A lysine stands on a loop of the target, a CSD domain-containing protein, beside a patch of aromatic side chains on the neighbouring strands. An antibody Fv is modelled against this surface, and a script mutates it, building each variant on the best design so far, the parent. Every structure and binding effect here comes from computation rather than experiment.

Target: MTGTVKFFNESKGYGFITNDETGSDIFVHATALNGVELKEGDKVEYEEEEGRKGMVAAQVQVVD

Starting Fv: VH: EVQLVESGGGLVQPDGSLRLSCAVSGYSVTSYNPNNWIRQTPGKGLEWVASVGYKGITDYNPSVKGRITISRDGSKNTFYLQMNSLRAEDTAVYYCAKLNIIEFIEAFDVWGQGTLVTVSS VL: DIQLTQSPSSLSASVGDRVTITCRASKSLIFFGSNLLNWYQQKPGRAPKLLIYAASSLESGVPSRFSGSGSGTHFTLTISSLQPEDFATYYCQQSGGDPLTFGQGTKVEIK

Backbone model:
């Protein structure tokens, strides 16, 4: 899946990605980033996986 | 069991300095959950002061920025509040607290017992 | 800053009474479908204790007589049957905007 980072709060370690096809937002936690840093507007590739409160982003990589 | 214990409060003169400590057990201060100082006065109630969180990134209430520094020491599992240029309005009970974050839900789930800071007027 | 205003500032009640406390936010606290408002109980000389998170979720170990409801800018904490240990001050707190802020408190006293 491809998306655009809506925001990422570095001090709290979480953010949201907007799916480029559906426009829906998905939660991402810093533990899913494997050291990758996210900023608002970054283009990403990610997978969905089941989290505690619904689907969350996993395997997140910045593209371009 | 998660436990936070404050120390270092006391009486200080105006324009003085004081360092508060929060000893943590049951989790690491270098984990991704932010560690916080929250203060309470009879007149103003509860006010968030500062946090140190993911990657050691700090954040401050604008009301205290420039006079107050939060820090942590992973080897002692302790975090600190260095307060400089103290004023009468800084008189409060200071709590350390853990901000628990589950996805984007945030709450202060564990608090210390508090330490009193009195700035003489 | 998001301002939280609690009502009433204080109340007197008897054991067994139903108590309702309100919290009003200056901006909506809805964040990706959740209401980012928490409730705390504080007894004199003690630290606040988390009761309710995300407006309506009961923290582990909190008695079921406590409940939270509301959405957006209007929230309530209800104690269905007040017990002697419930005489305390109650605070709402928001995490929907920076900085994190607290309501001014509602003191529940013995009638």
């Amino acid at each position: 899946m491809t998306g655009t980072v809506k925001f990422f709060n570095e001090s709290k370690g979480y953010g949201f990605i907007t799916n480029d096809e559906t426009g829906s937002d998905i939660f991402v936690h810093a533990t899913a980033l494997n050291g990758v840093e996210l900023k608002e507007g970054d283009k990403v590739e990610y997978e969905e996986e089941e989290g505690r409160k619904g689907m969350v982003a996993a395997q997140v990589q910045v593209v371009d | 069991e998660v436990q936070l214990v404050e120390s270092g409060g006391g009486l200080v003169q105006p324009d003085g300095s004081l360092r508060l400590s929060c000893a943590v057990s049951g989790y690491s201060v270098t984990s991704y959950n932010p560690n916080n100082w929250i203060r309470q006065t009879p007149g103003k109630g509860l006010e968030w002061v500062a946090s140190v969180g993911y990657k050691g990134i700090t954040d401050y209430n604008p009301s205290v920025k420039g006079r107050i520094t939060i820090s942590r020491d992973g080897s002692k599992n302790t975090f600190y509040l260095q307060m400089n240029s103290l004023r009468a309005e800084d008189t409060a009970v200071y709590y350390c607290a853990k901000l628990n974050i589950i996805e984007f839900i945030e709450a202060f789930d564990v608090w210390g017992q508090g330490t009193l800071v009195t700035v003489s007027s | 800053d998001i301002q939280l205003t609690q009502s009433p500032s204080s109340l007197s009640a008897s054991v067994g009474d139903r108590v309702t406390i309100t919290c009003r936010a200056s901006k909506s606290l809805i964040f990706f479908g959740s209401n980012l408002l928490n409730w705390y109980q504080q007894k004199p000389g003690r630290a606040p204790k988390l009761l309710i998170y995300a407006a309506s979720s009961l923290e582990s170990g909190v008695p079921s007589r406590f409940s939270g409801s509301g959405s957006g800018t209007h929230f309530t904490l209800t104690i269905s049957s007040l017990q002697p240990e419930d005489f305390a001050t109650y605070y709402c707190q928001q995490s929907g905007g920076d900085p994190l802020t607290f309501g001014q408190g509602t003191k529940v006293e013995i009638k």

Binder residues are marked HC (heavy chain) or LC (light chain), and unmarked residues, such as that lysine, Lys12, belong to the target. Numbering is sequential along each chain.

What does LC F32Y do, adding a hydroxyl to a CDR-L1 ring that rests against Lys6, Phe7, Phe16 and Asp25?

Result: Predicted affinity increases, and this variant becomes the parent. The tyrosine keeps the Phe16 and Asp25 contacts and hydrogen-bonds to Asp25, which probably explains the gain.

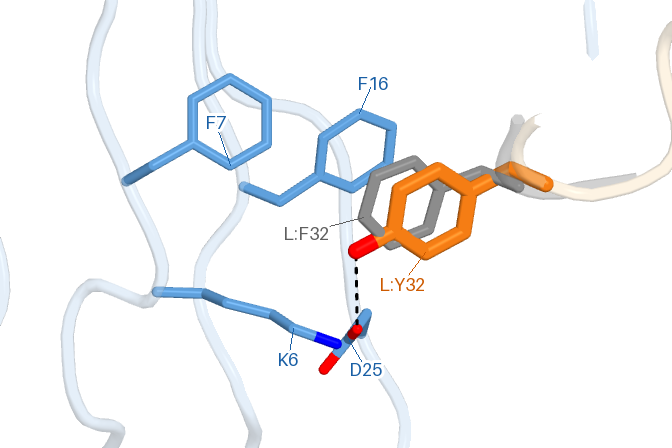
LC F32Y, with the old side chain gray, the new one orange, and target Lys6, Phe7, Phe16 and Asp25 blue. In every panel, a dashed line is a polar contact in that particular model; the text follows the consensus of the predictions, so the two can differ.

What if LC Y32R puts a positive charge in that tyrosine's place beside Asp25, while HC D59N changes a CDR-H2 residue with no stable target contact?

Result: The modelled interface deteriorates sharply. The arginine forms a salt bridge with Asp25 and the asparagine hydrogen-bonds to Ser11, so the contacts don't explain the loss.

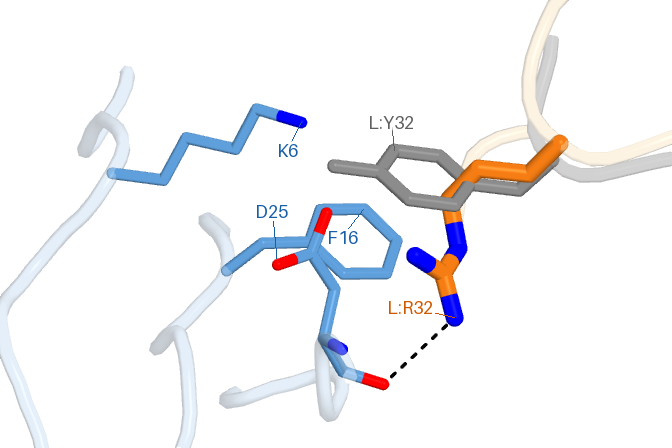
LC Y32R with target Lys6, Phe16 and Asp25.

HC Leu99, in CDR-H3, only grazes Lys12. How does the larger side chain of HC L99F fare?

Result: A large predicted loss. The variant cannot be placed with confidence, perhaps because the ring crowds the base of the loop.

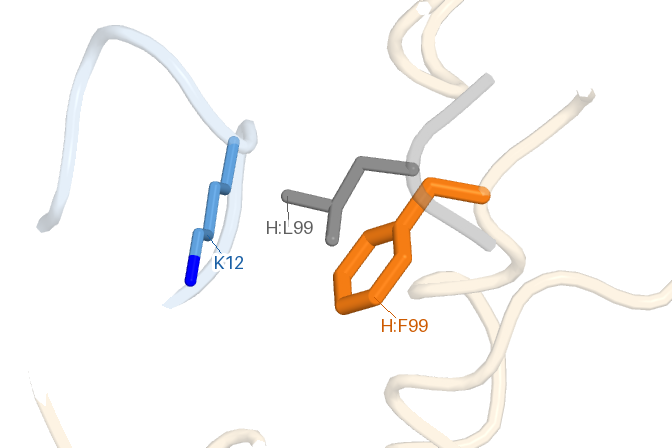
HC L99F with target Lys12.

LC Phe31 lies against Phe7 and Phe16, while LC Asp98 in CDR-L3 just brushes Lys12. What comes of LC F31E with LC D98Q?

Result: Predicted binding is much weaker. The glutamine still brushes Lys12, but the glutamate finds no lasting partner, and LC Tyr32 loses its Asp25 hydrogen bond. A charge probably suits the aromatic patch poorly, though either mutation could contribute.

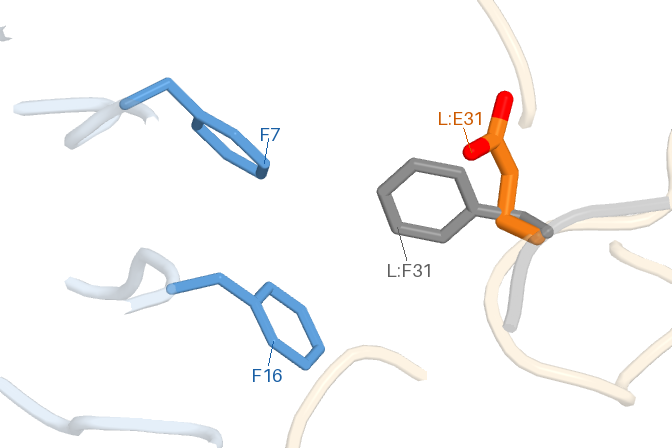
LC F31E with target Phe7 and Phe16.

HC Tyr54 in CDR-H2 touches Ala30 and bonds backbone to backbone with Ser11, and HC Ile101 in CDR-H3 sits against Lys12 and Tyr14. What happens with HC Y54S and HC I101F?

Result: Predicted affinity decreases steeply. No reliable binding pose emerges, so contacts cannot tell us which mutation is responsible.

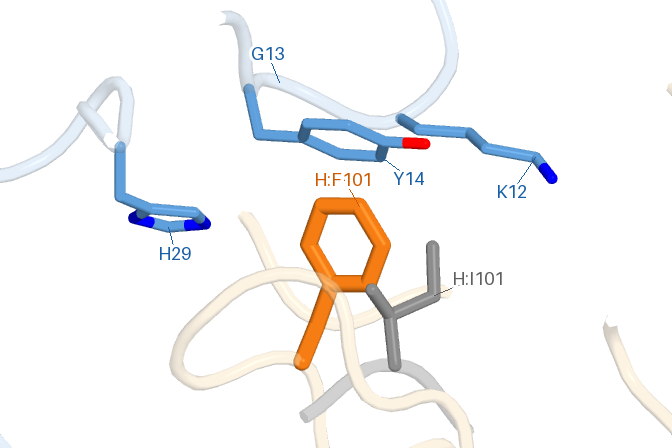
HC I101F with target Lys12, Gly13, Tyr14 and His29.

Further along CDR-H3, HC Glu103 contacts Phe27 and Lys53 and hydrogen-bonds to the backbone of Arg52 and Lys53. What if both it and that isoleucine become tryptophan, through HC I101W and HC E103W?

Result: The predicted loss is large. HC Trp103 keeps the packing but not the backbone bonds, while HC Trp101 leaves Tyr14 for Gly13 and His29. HC Glu106 also loses its hydrogen bond to Tyr14. Extra bulk seems a poor trade for these polar contacts.

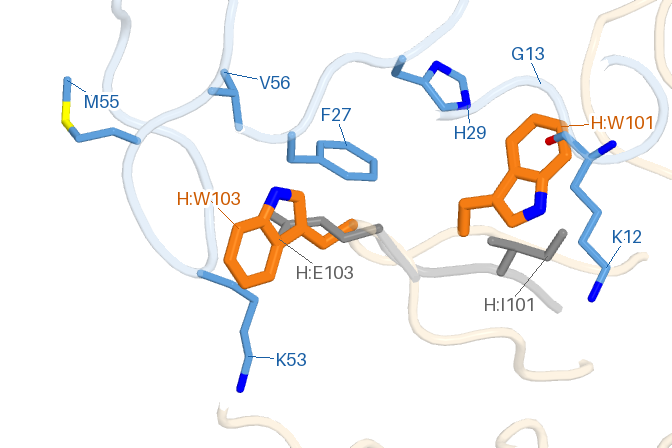
HC I101W and HC E103W with target residues including Lys12, Phe27, His29 and Lys53.

HC Ile57 in CDR-H2 meets Glu10 and Ser11, and HC Phe104 in CDR-H3 leans on Tyr14 and Phe16. What does trimming both, with HC I57V and HC F104G, do?

Result: Predicted affinity is about unchanged, and the parent stays. Valine keeps the isoleucine's contacts, while glycine only skims Tyr14 and Phe27. HC Glu103 gains contact with Gly51, Arg52 and Val56, which may offset the missing ring and some lost CDR-L1 contacts.

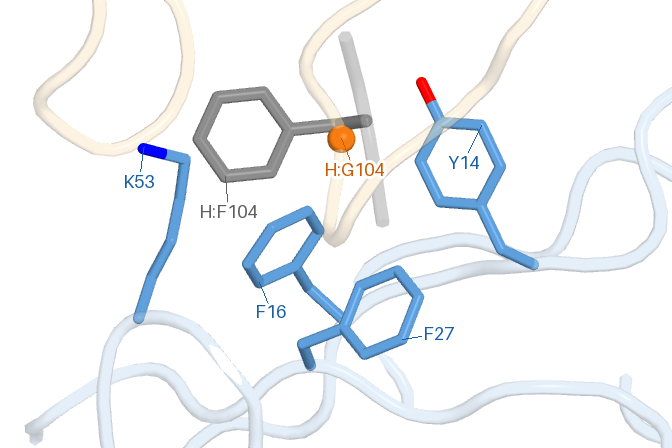
HC F104G with target Tyr14, Phe16, Phe27 and Lys53.

HC Glu106 in CDR-H3 forms a salt bridge with Lys12 and a hydrogen bond with Tyr14, whereas LC Leu100 in CDR-L3 has no regular partner. How do HC E106Y and LC L100Y fare together?

Result: The modelled interface deteriorates badly. The binder shifts, both tyrosines hardly reach the target, and HC Pro34 and HC Ile101 lose hold of Lys12. Removing the charge that paired with this lysine is a likely cause.

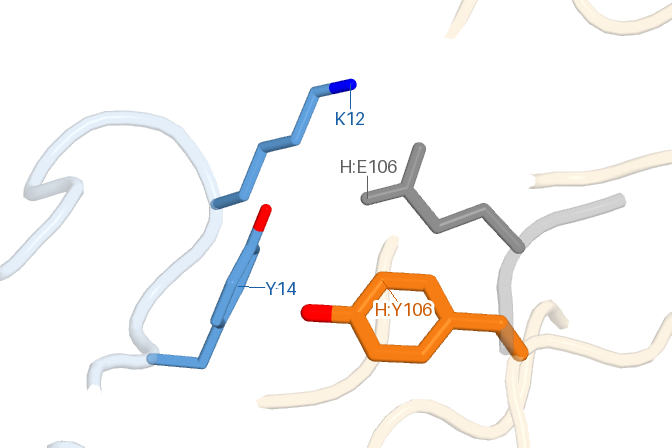
HC E106Y with target Lys12 and Tyr14.

What if LC L100Y is paired instead with LC S57D, at a CDR-L2 position that also lacks a stable contact?

Result: Predicted binding is stronger, and both mutations are carried forward. LC Tyr100 hydrogen-bonds to Lys12, while the aspartate makes no consistent contact in this model. The new bond may help, as may extra negative charge near a basic surface. The comparison also points to HC E106Y as the previous variant's problem.

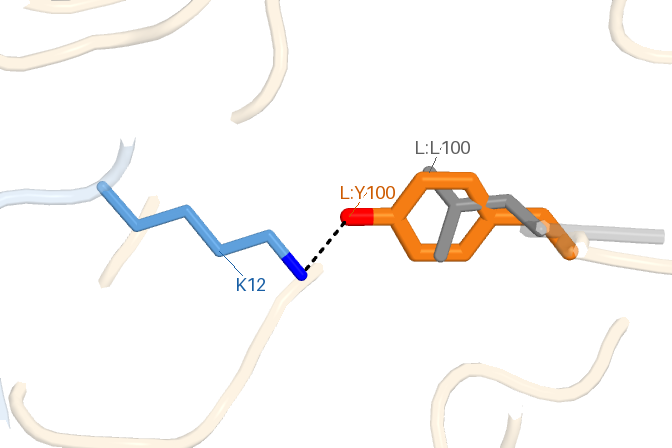
LC L100Y with target Lys12.

On this parent, what happens when HC F104G removes the ring lying on Tyr14 and Phe16, and HC A107Y enlarges a CDR-H3 residue with no lasting target contact?

Result: The modelled interface improves, making this the new parent. HC Glu103 again settles against Gly51, Arg52 and Val56, although LC Tyr32 loses hydrogen bonds to Lys6 and Asp25. HC Tyr107 does not engage the target. It may support a loop made more flexible by glycine, but neither mutation is tested alone.

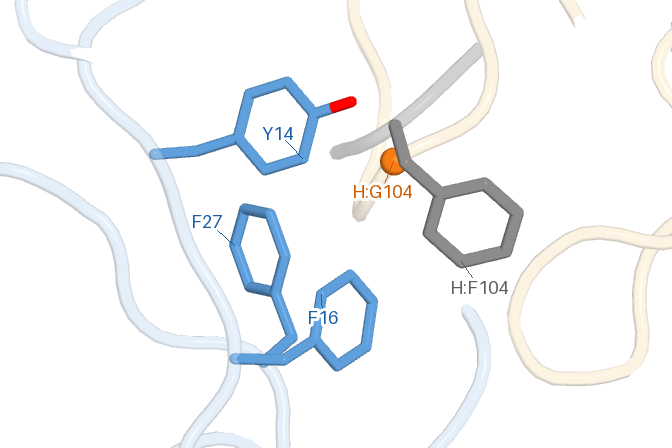
HC F104G with target Tyr14, Phe16 and Phe27.

HC Glu103 now nestles by Phe27 and Val56 and bonds to the backbone of Arg52, Lys53 and Gly54. What is the effect of HC E103F?

Result: Predicted affinity decreases greatly. Phenylalanine touches Phe27, Lys53, Gly54 and Val56 but makes none of those bonds. As the tryptophan suggested, this target loop appears to want an acceptor for its backbone NH groups.

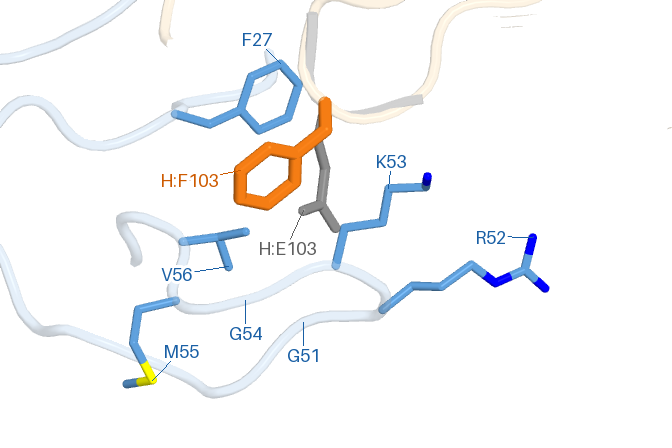
HC E103F with target Phe27 and Gly51 through Val56.

HC Tyr54 rests on Ser11 and shares a backbone hydrogen bond with it. What does HC Y54L change?

Result: Predicted binding holds roughly level, so the parent is kept. Leucine preserves both interactions, plausibly because a backbone bond needs no ring.

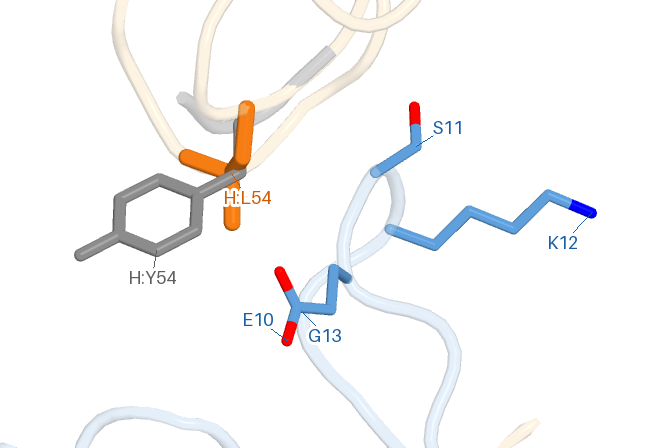
HC Y54L with target Glu10, Ser11, Lys12 and Gly13.

In CDR-H1, HC Tyr32 covers His29 and the helical residues Ala30 and Thr31. How does the small amide of HC Y32N compare?

Result: A predicted loss. Asparagine contacts only His29, apparently too small to span the patch.

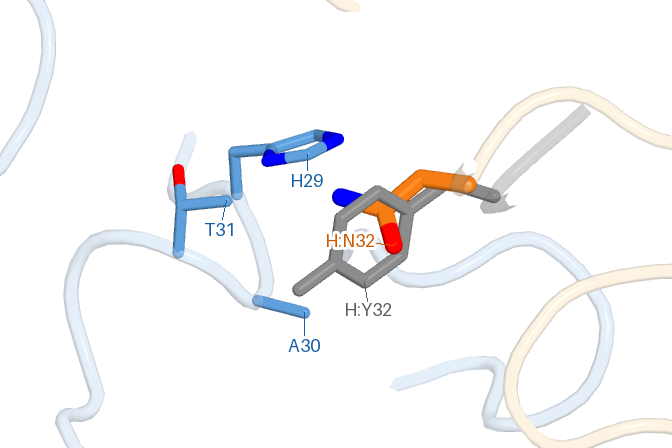
HC Y32N with target His29, Ala30 and Thr31.

And what about HC Y32Q, which replaces the same tyrosine with a longer amide?

Result: Predicted binding is again weaker than the parent's. Glutamine also reaches only His29. HC Tyr54 picks up Gly13 and Ala30 in both variants, but that seems not to replace the broad ring.

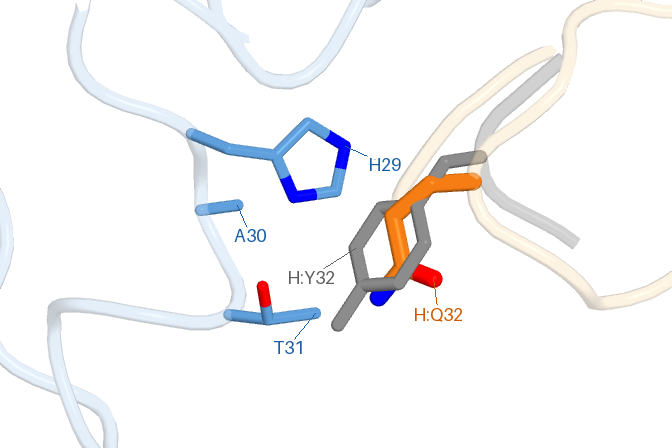
HC Y32Q with target His29, Ala30 and Thr31.

HC Gly104 lightly touches Tyr14 and Phe27, and LC Tyr32 sits among Lys6, Phe7, Phe16 and Asp25. What follows from enlarging both with HC G104R and LC Y32W?

Result: The modelled interface deteriorates severely. Arginine reaches Phe16, and tryptophan keeps the tyrosine's neighbours and bonds to Asp25, but HC Glu103 loses its packing against Gly51 and Arg52. The added bulk may unsettle CDR-H3, though the two mutations cannot be separated.

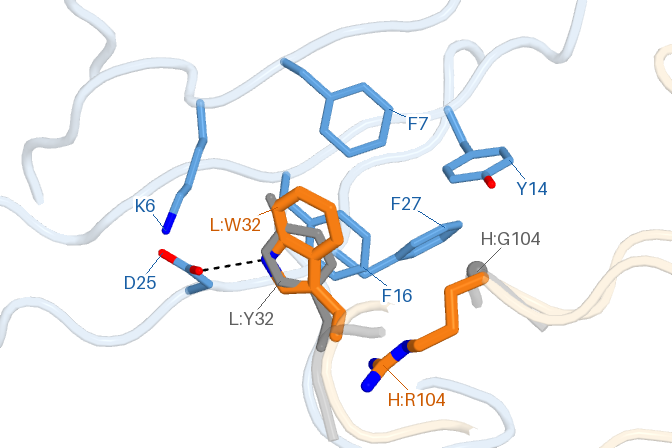
LC Y32W and HC G104R with target Lys6, Phe7, Tyr14, Phe16, Asp25 and Phe27.

The best design overall carries LC F32Y, LC S57D, LC L100Y, HC F104G and HC A107Y. Its predicted binding is far stronger than the starting Fv's, and its confidently modelled interface includes a salt bridge from LC Asp57 to Lys53.

Final Fv: VH: EVQLVESGGGLVQPDGSLRLSCAVSGYSVTSYNPNNWIRQTPGKGLEWVASVGYKGITDYNPSVKGRITISRDGSKNTFYLQMNSLRAEDTAVYYCAKLNIIEGIEYFDVWGQGTLVTVSS VL: DIQLTQSPSSLSASVGDRVTITCRASKSLIFYGSNLLNWYQQKPGRAPKLLIYAASDLESGVPSRFSGSGSGTHFTLTISSLQPEDFATYYCQQSGGDPYTFGQGTKVEIK

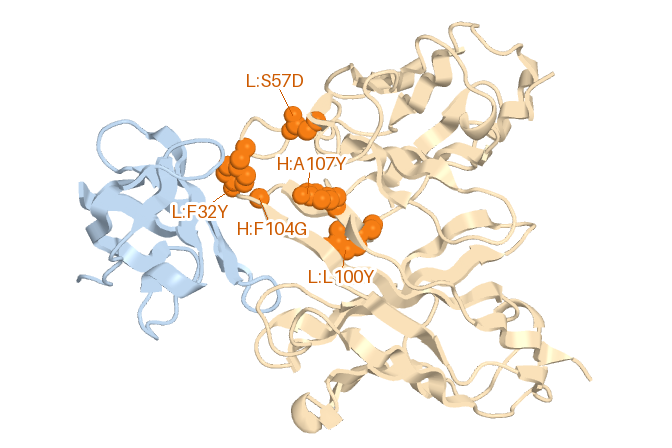
The final complex, with the target pale blue, the binder pale orange and the mutated side chains as orange spheres.

The predictions favor a binder with acidic anchors: HC Glu106 for Lys12 and Tyr14, and HC Glu103 for the backbone from Arg52 to Gly54. Around Lys12, the preferred design adds packing from HC Ile101 and a hydroxyl from LC Tyr100. Aromatic rings suit the other patches, with LC Phe31 and LC Tyr32 near Phe7 and Phe16, and HC Tyr32 across His29 to Thr31. HC position 54 accepts leucine as well as tyrosine, and HC Gly104 is favored together with HC Tyr107.

They argue against trading either glutamate for a ring, replacing the CDR-L1 or CDR-H1 aromatics with charged or amide side chains, and putting phenylalanine at HC position 99. Large substitutions at HC position 101 and arginine at HC position 104 also look risky, though that evidence, like the case against charges in CDR-L1, comes only from paired mutations.